The target is thioredoxin H-type 5 from Andropogoneae.

Target sequence: MSLTTQVFGPPGYRRWWIYYIVNDTDQLSKALNRHDHLVVFMFSAEWNEPCKAMKKPFRDMARARKMQAVFCLVDIDKLKDAVAQQFQVEALPTFVLYKNGIQKERVVGAKVDDLRAAIDRNI

Starting minibinder sequence: MEGYDLAAMTPAEILRLARRYQIGRLRDYFAASDAIERMNLSEGERKRAIRELRRYFSDEHARRQREQ

Here is the predicted structure of the unmutated complex.
Amino acid sequence: MSLTTQVFGPPGYRRWWIYYIVNDTDQLSKALNRHDHLVVFMFSAEWNEPCKAMKKPFRDMARARKMQAVFCLVDIDKLKDAVAQQFQVEALPTFVLYKNGIQKERVVGAKVDDLRAAIDRNI
Amino acid sequence: MEGYDLAAMTPAEILRLARRYQIGRLRDYFAASDAIERMNLSEGERKRAIRELRRYFSDEHARRQREQ
Repeated sequence: MSLTTQVFGPPGYRRWWIYYIVNDTDQLSKALNRHDHLVVFMFSAEWNEPCKAMKKPFRDMARARKMQAVFCLVDIDKLKDAVAQQFQVEALPTFVLYKNGIQKERVVGAKVDDLRAAIDRNI
Repeated sequence: MEGYDLAAMTPAEILRLARRYQIGRLRDYFAASDAIERMNLSEGERKRAIRELRRYFSDEHARRQREQ
């Protein structure tokens, strides 16, 4: 998978990644093709305060469910056409849950408990 | 922002329109952002305009969330 990942830890130590950063349509397509996993998209912007507030809960959920779900952070400024046309996202943050190429649920807003419940319903 | 020729407007006009329409939808943010990005502006002018647009969107979005 060509998704961008983050590395933490001292030099020479690798930690497995918790979520992927989706920056282009190729990376988006690859995330959607993770057919045997729930895929959780967070549509986000670095300049948006509710998005910034949700980053830690999103990461914590991803860590707790790394064997069951793939978590993807999407920068809305880099994927404007897909955000607007394919996903029809109008508010930030918006979370869209996919499984087997089918949109299962969405959660609009920085609603940690609603997101957690939606994920647990679809794992 | 539908019905407006954003390409024929200045950044200040676009920002006033965005404020008046209380843009809280990403589609409106994208239309205004794209119009500003296509203008022949200095880097500083573009960054300031985009920063203001993002502030308007963020302020309106926060207001809508409080109203639930």

Every structure and every effect on binding described here is a computed prediction, not a measurement.

The first trial makes the swap R27D in helix 2 of the binder. The arginine lies against the target's E90, forming a salt bridge and a backbone hydrogen bond with it. Does R27D make this a weaker binder in the prediction?

Yes, it is predicted to be weaker, and the starting design remains the current lead. D27 finds no lasting partner, and the binder's neighbouring L26 loses a hydrogen bond to E90. The likely trouble is a negative charge placed beside a negative target residue.

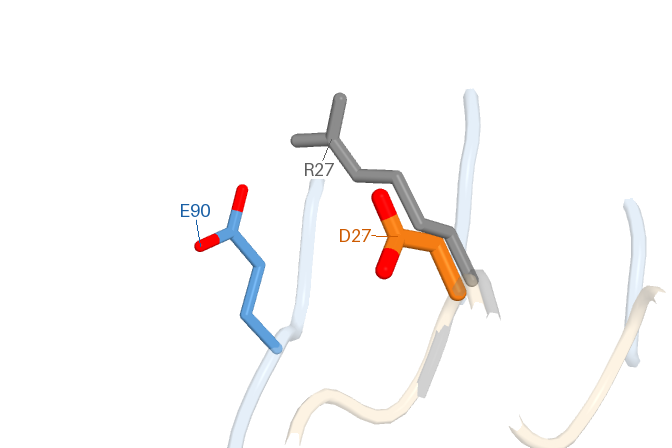
R27D beside target E90, with the old side chain in gray, the new one in orange and the target in blue. Dashes in these pictures mark polar contacts in a single prediction; some don't hold up in repeat predictions, and the text doesn't count them.

In helix 3, the binder's H61 rests on target A91 and hydrogen-bonds to the backbone of L92. How does H61W alter the way the binder recognises the target?

Predicted recognition is essentially unchanged, and the swap is not kept. The tryptophan spreads over target P50, A91, L92 and G109 but gives up the hydrogen bond, so the gain and loss may cancel.

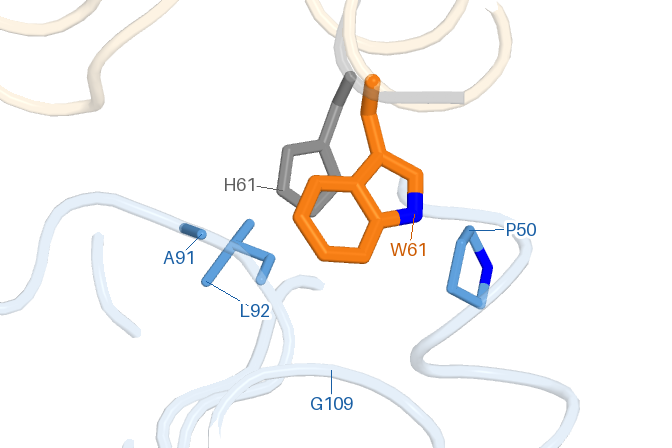
H61W with target P50, A91, L92 and G109.

Also in helix 3, the binder's R54 leans on target W47 and forms a salt bridge with D77. What does R54V do to the interaction?

The computed interaction is greatly diminished, and the binder can no longer be placed reliably on the target. Valine has neither arginine's reach nor its charge, which suggests that the old contacts help anchor the complex.

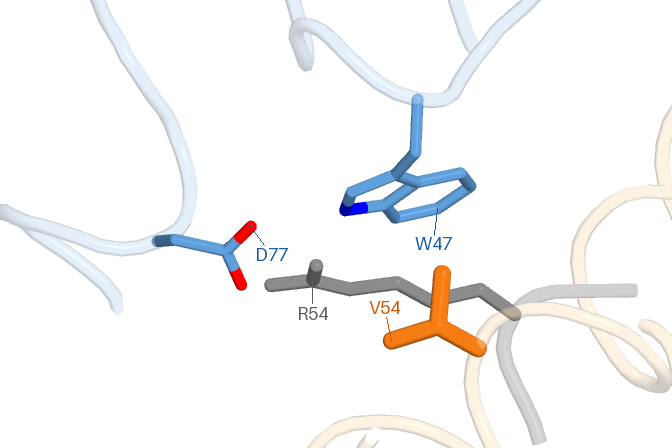
R54V with target W47 and D77.

The swap R27E replaces the binder arginine that pairs with target E90, this time with glutamate. Could it give the binder a tighter modelled hold?

No, the predicted hold is looser. E27 makes no stable contact, the binder's R25 comes away from E90, and its L26 again loses a hydrogen bond. Both acids fare poorly despite their different lengths, which points to charge as the cause.

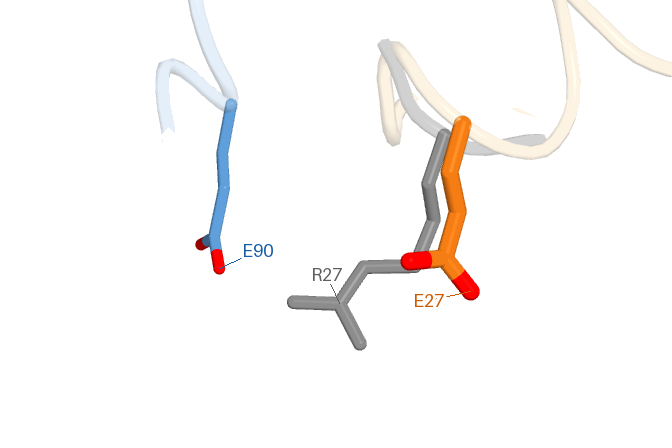
R27E beside target E90.

This trial combines G24N and D34R. The binder's G24, in a loop, only grazes target E90, while its D34, in helix 2, forms a salt bridge with target K80. Would you call the pair a gain or a loss for predicted binding?

Seemingly a gain, by the prediction, and both swaps enter the current lead. N24 still just brushes E90. R34 lies along target K80 and forms a salt bridge with D81, while the binder's E37 takes over the pairing with K80 and its Y29 settles against target D77. The rearranged charges may suit this target helix better, but neither swap is tested alone, so neither can claim the credit.

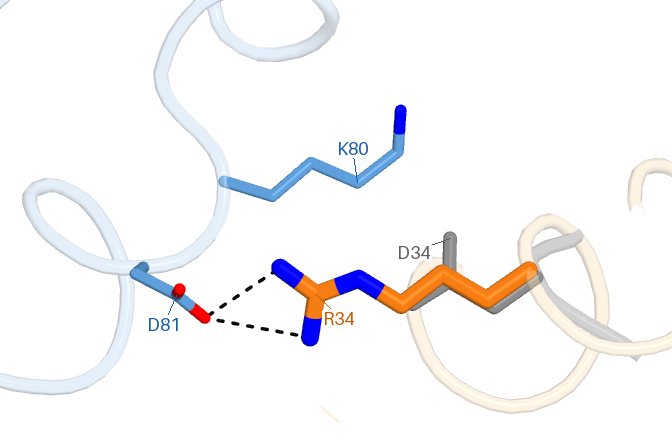
D34R with target K80 and D81.

The binder's L26, in helix 2, nestles against target I76, V89, E90 and L92, and its backbone hydrogen-bonds to E90. Does L26V weaken predicted binding?

No, the variant is predicted to bind more strongly, and V26 joins the current lead. It keeps contact with I76, E90 and L92, along with the backbone-to-backbone bond. The binder's S58 now meets target W47 and the backbone of E49, although its R27 lets go of E90. A smaller nonpolar side chain may let the binder settle so that helix 3 fits more closely.

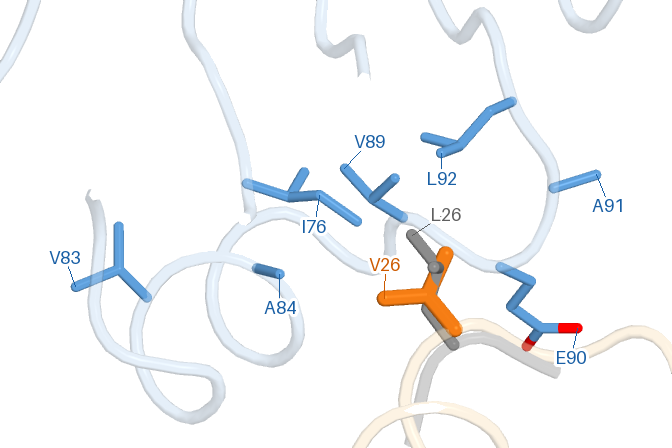
L26V among target I76, V89, E90 and L92.

Next come F30M and Q65S together. In the current lead, F30 of helix 2 touches target I76 and D81, and Q65 of helix 3 touches target A110 and hydrogen-bonds to its backbone. How do these swaps alter recognition?

Predicted recognition worsens sharply. The binder shifts position, with M30 against target A84 and S65 lacking a steady partner. Some contacts appear elsewhere, but the binder's S58 leaves target W47 and E49, and its H61 loses a hydrogen bond to target N48. Either swap, or both, could be responsible.

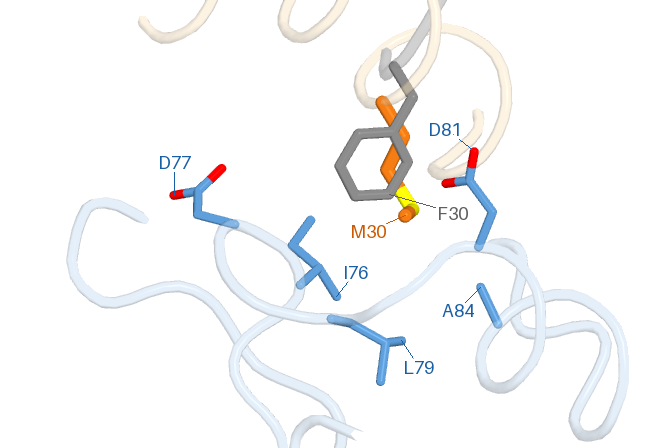
F30M with target I76, D77, L79, D81 and A84.

The binder's F57, in helix 3, sits against target W47. How does F57Y, which adds a hydroxyl to the ring, change the interaction?

The modelled interaction is much diminished. Y57 still touches W47, and the binder's R27 regains its salt bridge, but its S58 loses target W47 and E49 and its H61 loses the bond to N48. Perhaps the fit here is too snug to take a hydroxyl without displacing neighbours.

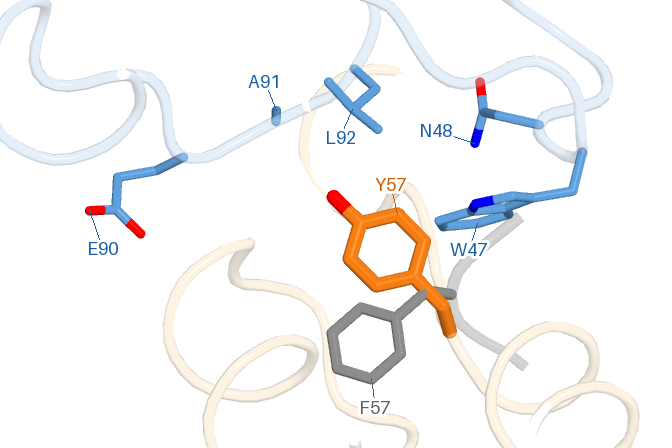
F57Y with target W47, N48, E90, A91 and L92.

H61W is now tried on the current lead, where the histidine touches target A91 and L92 and hydrogen-bonds to N48 and the L92 backbone. Could tryptophan tighten the predicted hold in this setting?

No, the computed hold is looser. W61 reaches target W47, A91 and L92 and bonds to the E90 backbone, but the binder's F57 and S58 no longer rest on W47. The large ring probably crowds them out. A swap that is neutral in one design can be costly in a close relative.

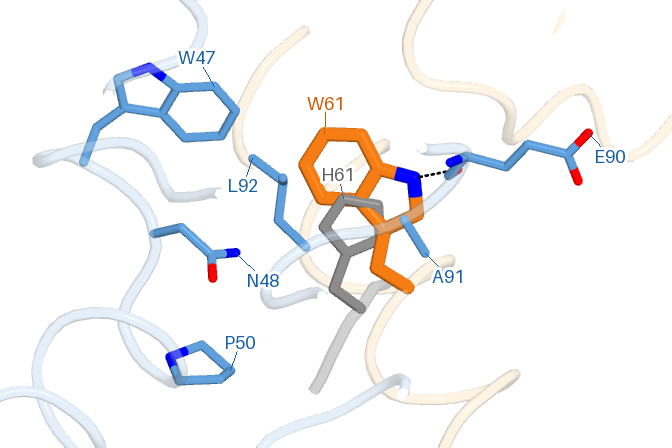
H61W with target W47, N48, E90, A91 and L92.

The binder's S58, in helix 3, touches target W47 and hydrogen-bonds to the backbone of E49. In your view, is S58L a gain or a loss?

It appears to be a large loss in predicted binding. Leucine makes no lasting contact with the target, and the binder's H61 loses its bond to target N48. The site seems to call for a small side chain that can hydrogen-bond, and leucine is both larger and nonpolar.

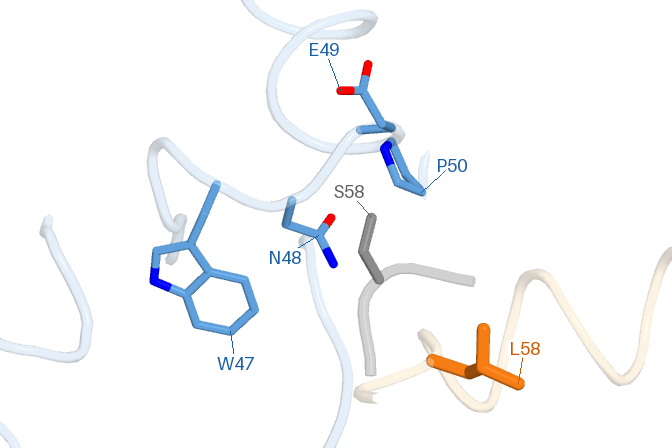
S58L with target W47, N48, E49 and P50.

F30H puts a polar ring where the binder's phenylalanine meets target I76 and D81. Is the result expected to be a weaker binder?

No, predicted binding is about the same, and the current lead keeps F30. H30 lies against target I76 and K80 and hydrogen-bonds to the I76 backbone. Elsewhere the binder's R27 recovers target E90, while its R34 loses the bridge to D81 and its H61 the bond to L92. Histidine may preserve enough of the flat ring's fit for these exchanges to balance.

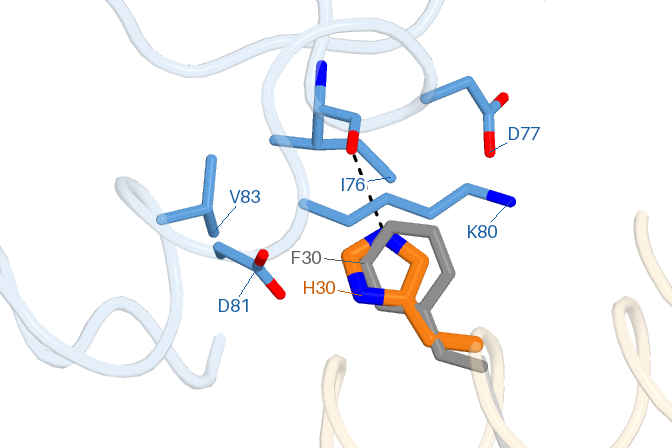
F30H with target I76, D77, K80, D81 and V83.

Another trial pairs V26N with H61V. The binder's V26 touches target I76, E90 and L92, and its H61 engages target N48, A91 and L92. What becomes of recognition when both change?

Recognition is predicted to be far worse, and no dependable bound arrangement emerges. Position 26 turns polar while position 61 loses its side-chain hydrogen bonding, and this trial alone cannot separate the effects.

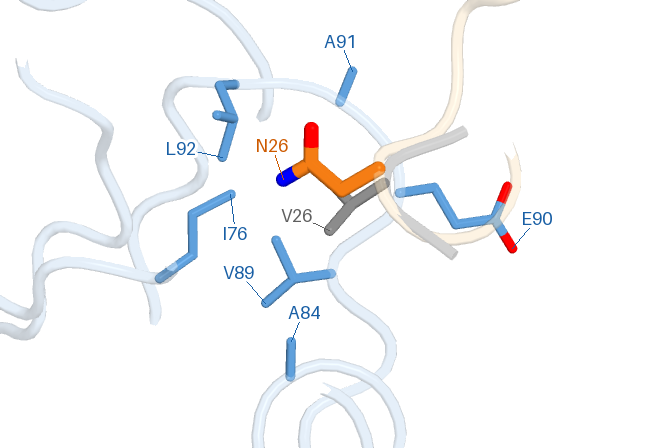
V26N, overlaid on the current lead's pose, with target I76, V89, E90 and L92.

S58V offers a side chain smaller than leucine in place of the binder serine that meets target W47 and the E49 backbone. How does it affect the interaction?

The predicted interaction is greatly diminished. Like leucine, valine finds no steady contact, and the bond from the binder's H61 to target N48 disappears. Together the two variants suggest that serine's hydroxyl, its small size, or both are important.

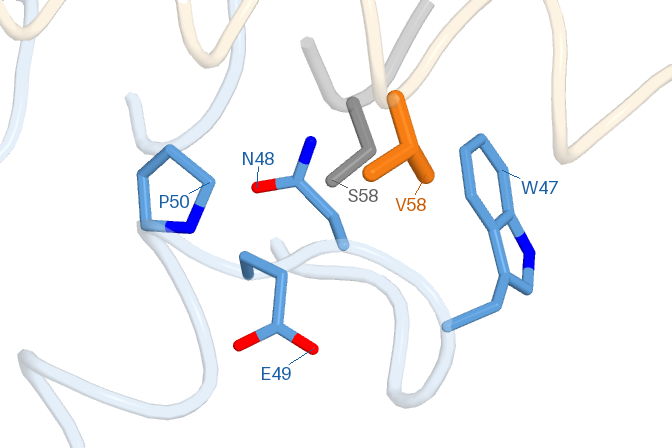
S58V with target W47, N48, E49 and P50.

Now V26N is made alone, replacing the binder valine that lies against target I76, E90 and L92. Could it give a tighter hold in the model?

No, the predicted hold is far looser, with no trustworthy placement of the binder. Burying a polar amide beside isoleucine and leucine is probably costly. This swap is enough to account for the result of the earlier pair, which leaves the effect of H61V unknown.

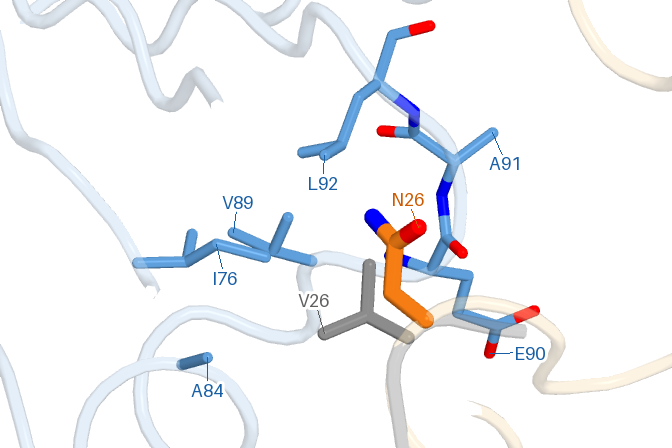
V26N, overlaid on the current lead's pose, with target I76, A84, V89, E90, A91 and L92.

F57W enlarges the binder ring that rests on target W47. Would you expect a gain or a loss?

Seemingly a loss for computed binding, though a milder one than with tyrosine. W57 still meets W47, but the binder's V26 parts from target I76 and its H61 loses the bond to the L92 backbone. The extra bulk may nudge other parts of the interface out of place.

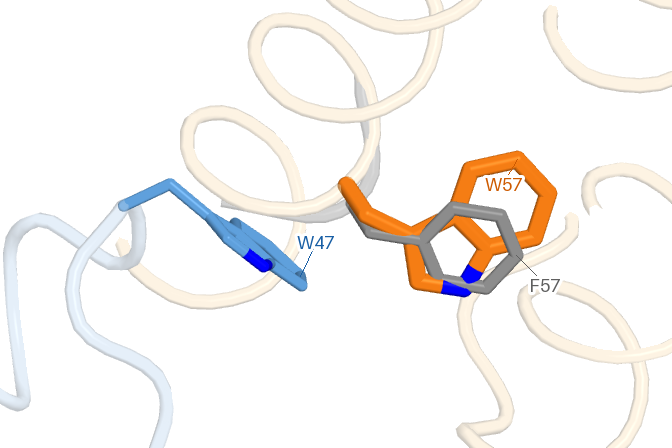
F57W beside target W47.

H61M puts a flexible, nonpolar chain in place of the binder histidine that touches target A91 and L92 and bonds to N48 and the L92 backbone. Does it make the modelled binder weaker?

No, it is predicted to be stronger, and M61 is carried into the current lead. Methionine simply lies against L92. The binder's R27 regains its salt bridge and backbone bond with target E90, although some contacts go, including the bridge from its R34 to D81. Methionine may mould to this surface more easily than the rigid rings of histidine or tryptophan.

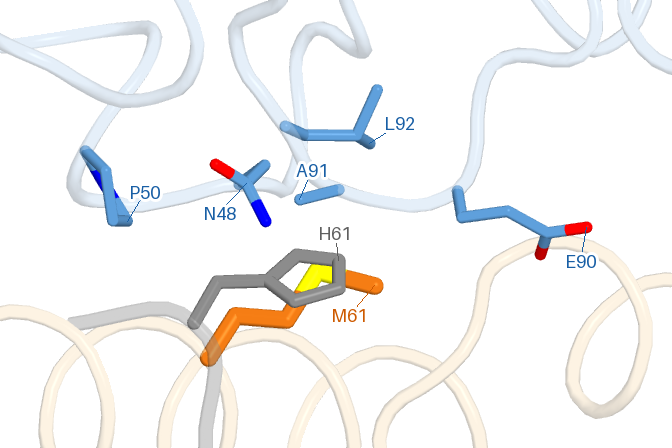
H61M with target N48, P50, E90, A91 and L92.

With M61 in place, the binder's F57 still rests on target W47. How does F57N alter recognition?

Predicted recognition worsens greatly. N57 still reaches W47, but the binder's R27 loses part of its grip on target E90 and its F30 leaves target V83. A small amide is probably a poor substitute for phenylalanine's broad nonpolar face.

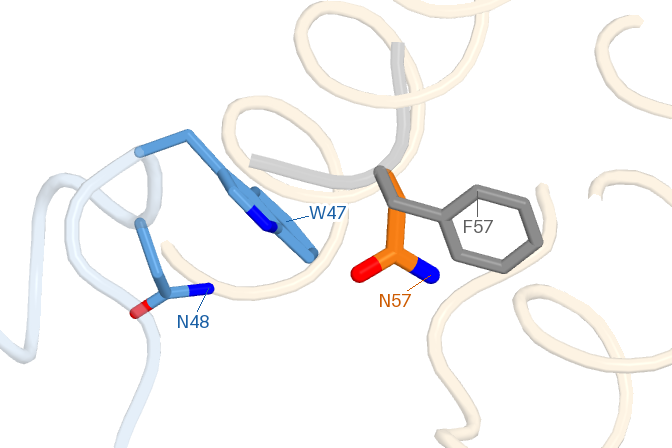
F57N with target W47 and N48.

The best design overall carries G24N, L26V, D34R and H61M. It is predicted to bind far better than the start, and its interface is modelled with confidence.

Final sequence: MEGYDLAAMTPAEILRLARRYQINRVRDYFAASRAIERMNLSEGERKRAIRELRRYFSDEMARRQREQ

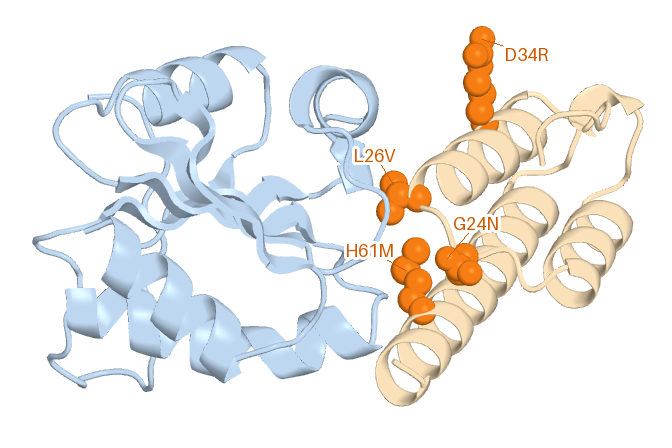
The final complex, with the target in pale blue, the binder in pale orange and the side chains that differ from the start as orange spheres.

The predictions favor a binder that covers the target's W47, I76 and L92 and offers positive charges to its D77 and E90. In binder helix 2, that means a compact nonpolar valine at 26, bonded backbone to backbone with target E90, and arginine at 27. The binder's Y29, never varied, touches target W47 and I76 and hydrogen-bonds to D77. At 30, a flat ring suits target I76 and K80, with phenylalanine and histidine faring alike. The binder's N24 and R34 are supported only as a pair, and neither is a steady contact in the final model.

In binder helix 3, the predictions favor arginine at 54, phenylalanine at 57 and serine at 58, all gathered around target W47, with flexible methionine at 61 against target L92. The binder's A62 and Q65 extend the interface to target P50. The choices to avoid, by these predictions, are asparagine at 26, acids at 27, a short uncharged residue at 54, larger or more polar replacements at 57, branched nonpolar residues at 58 and tryptophan at 61.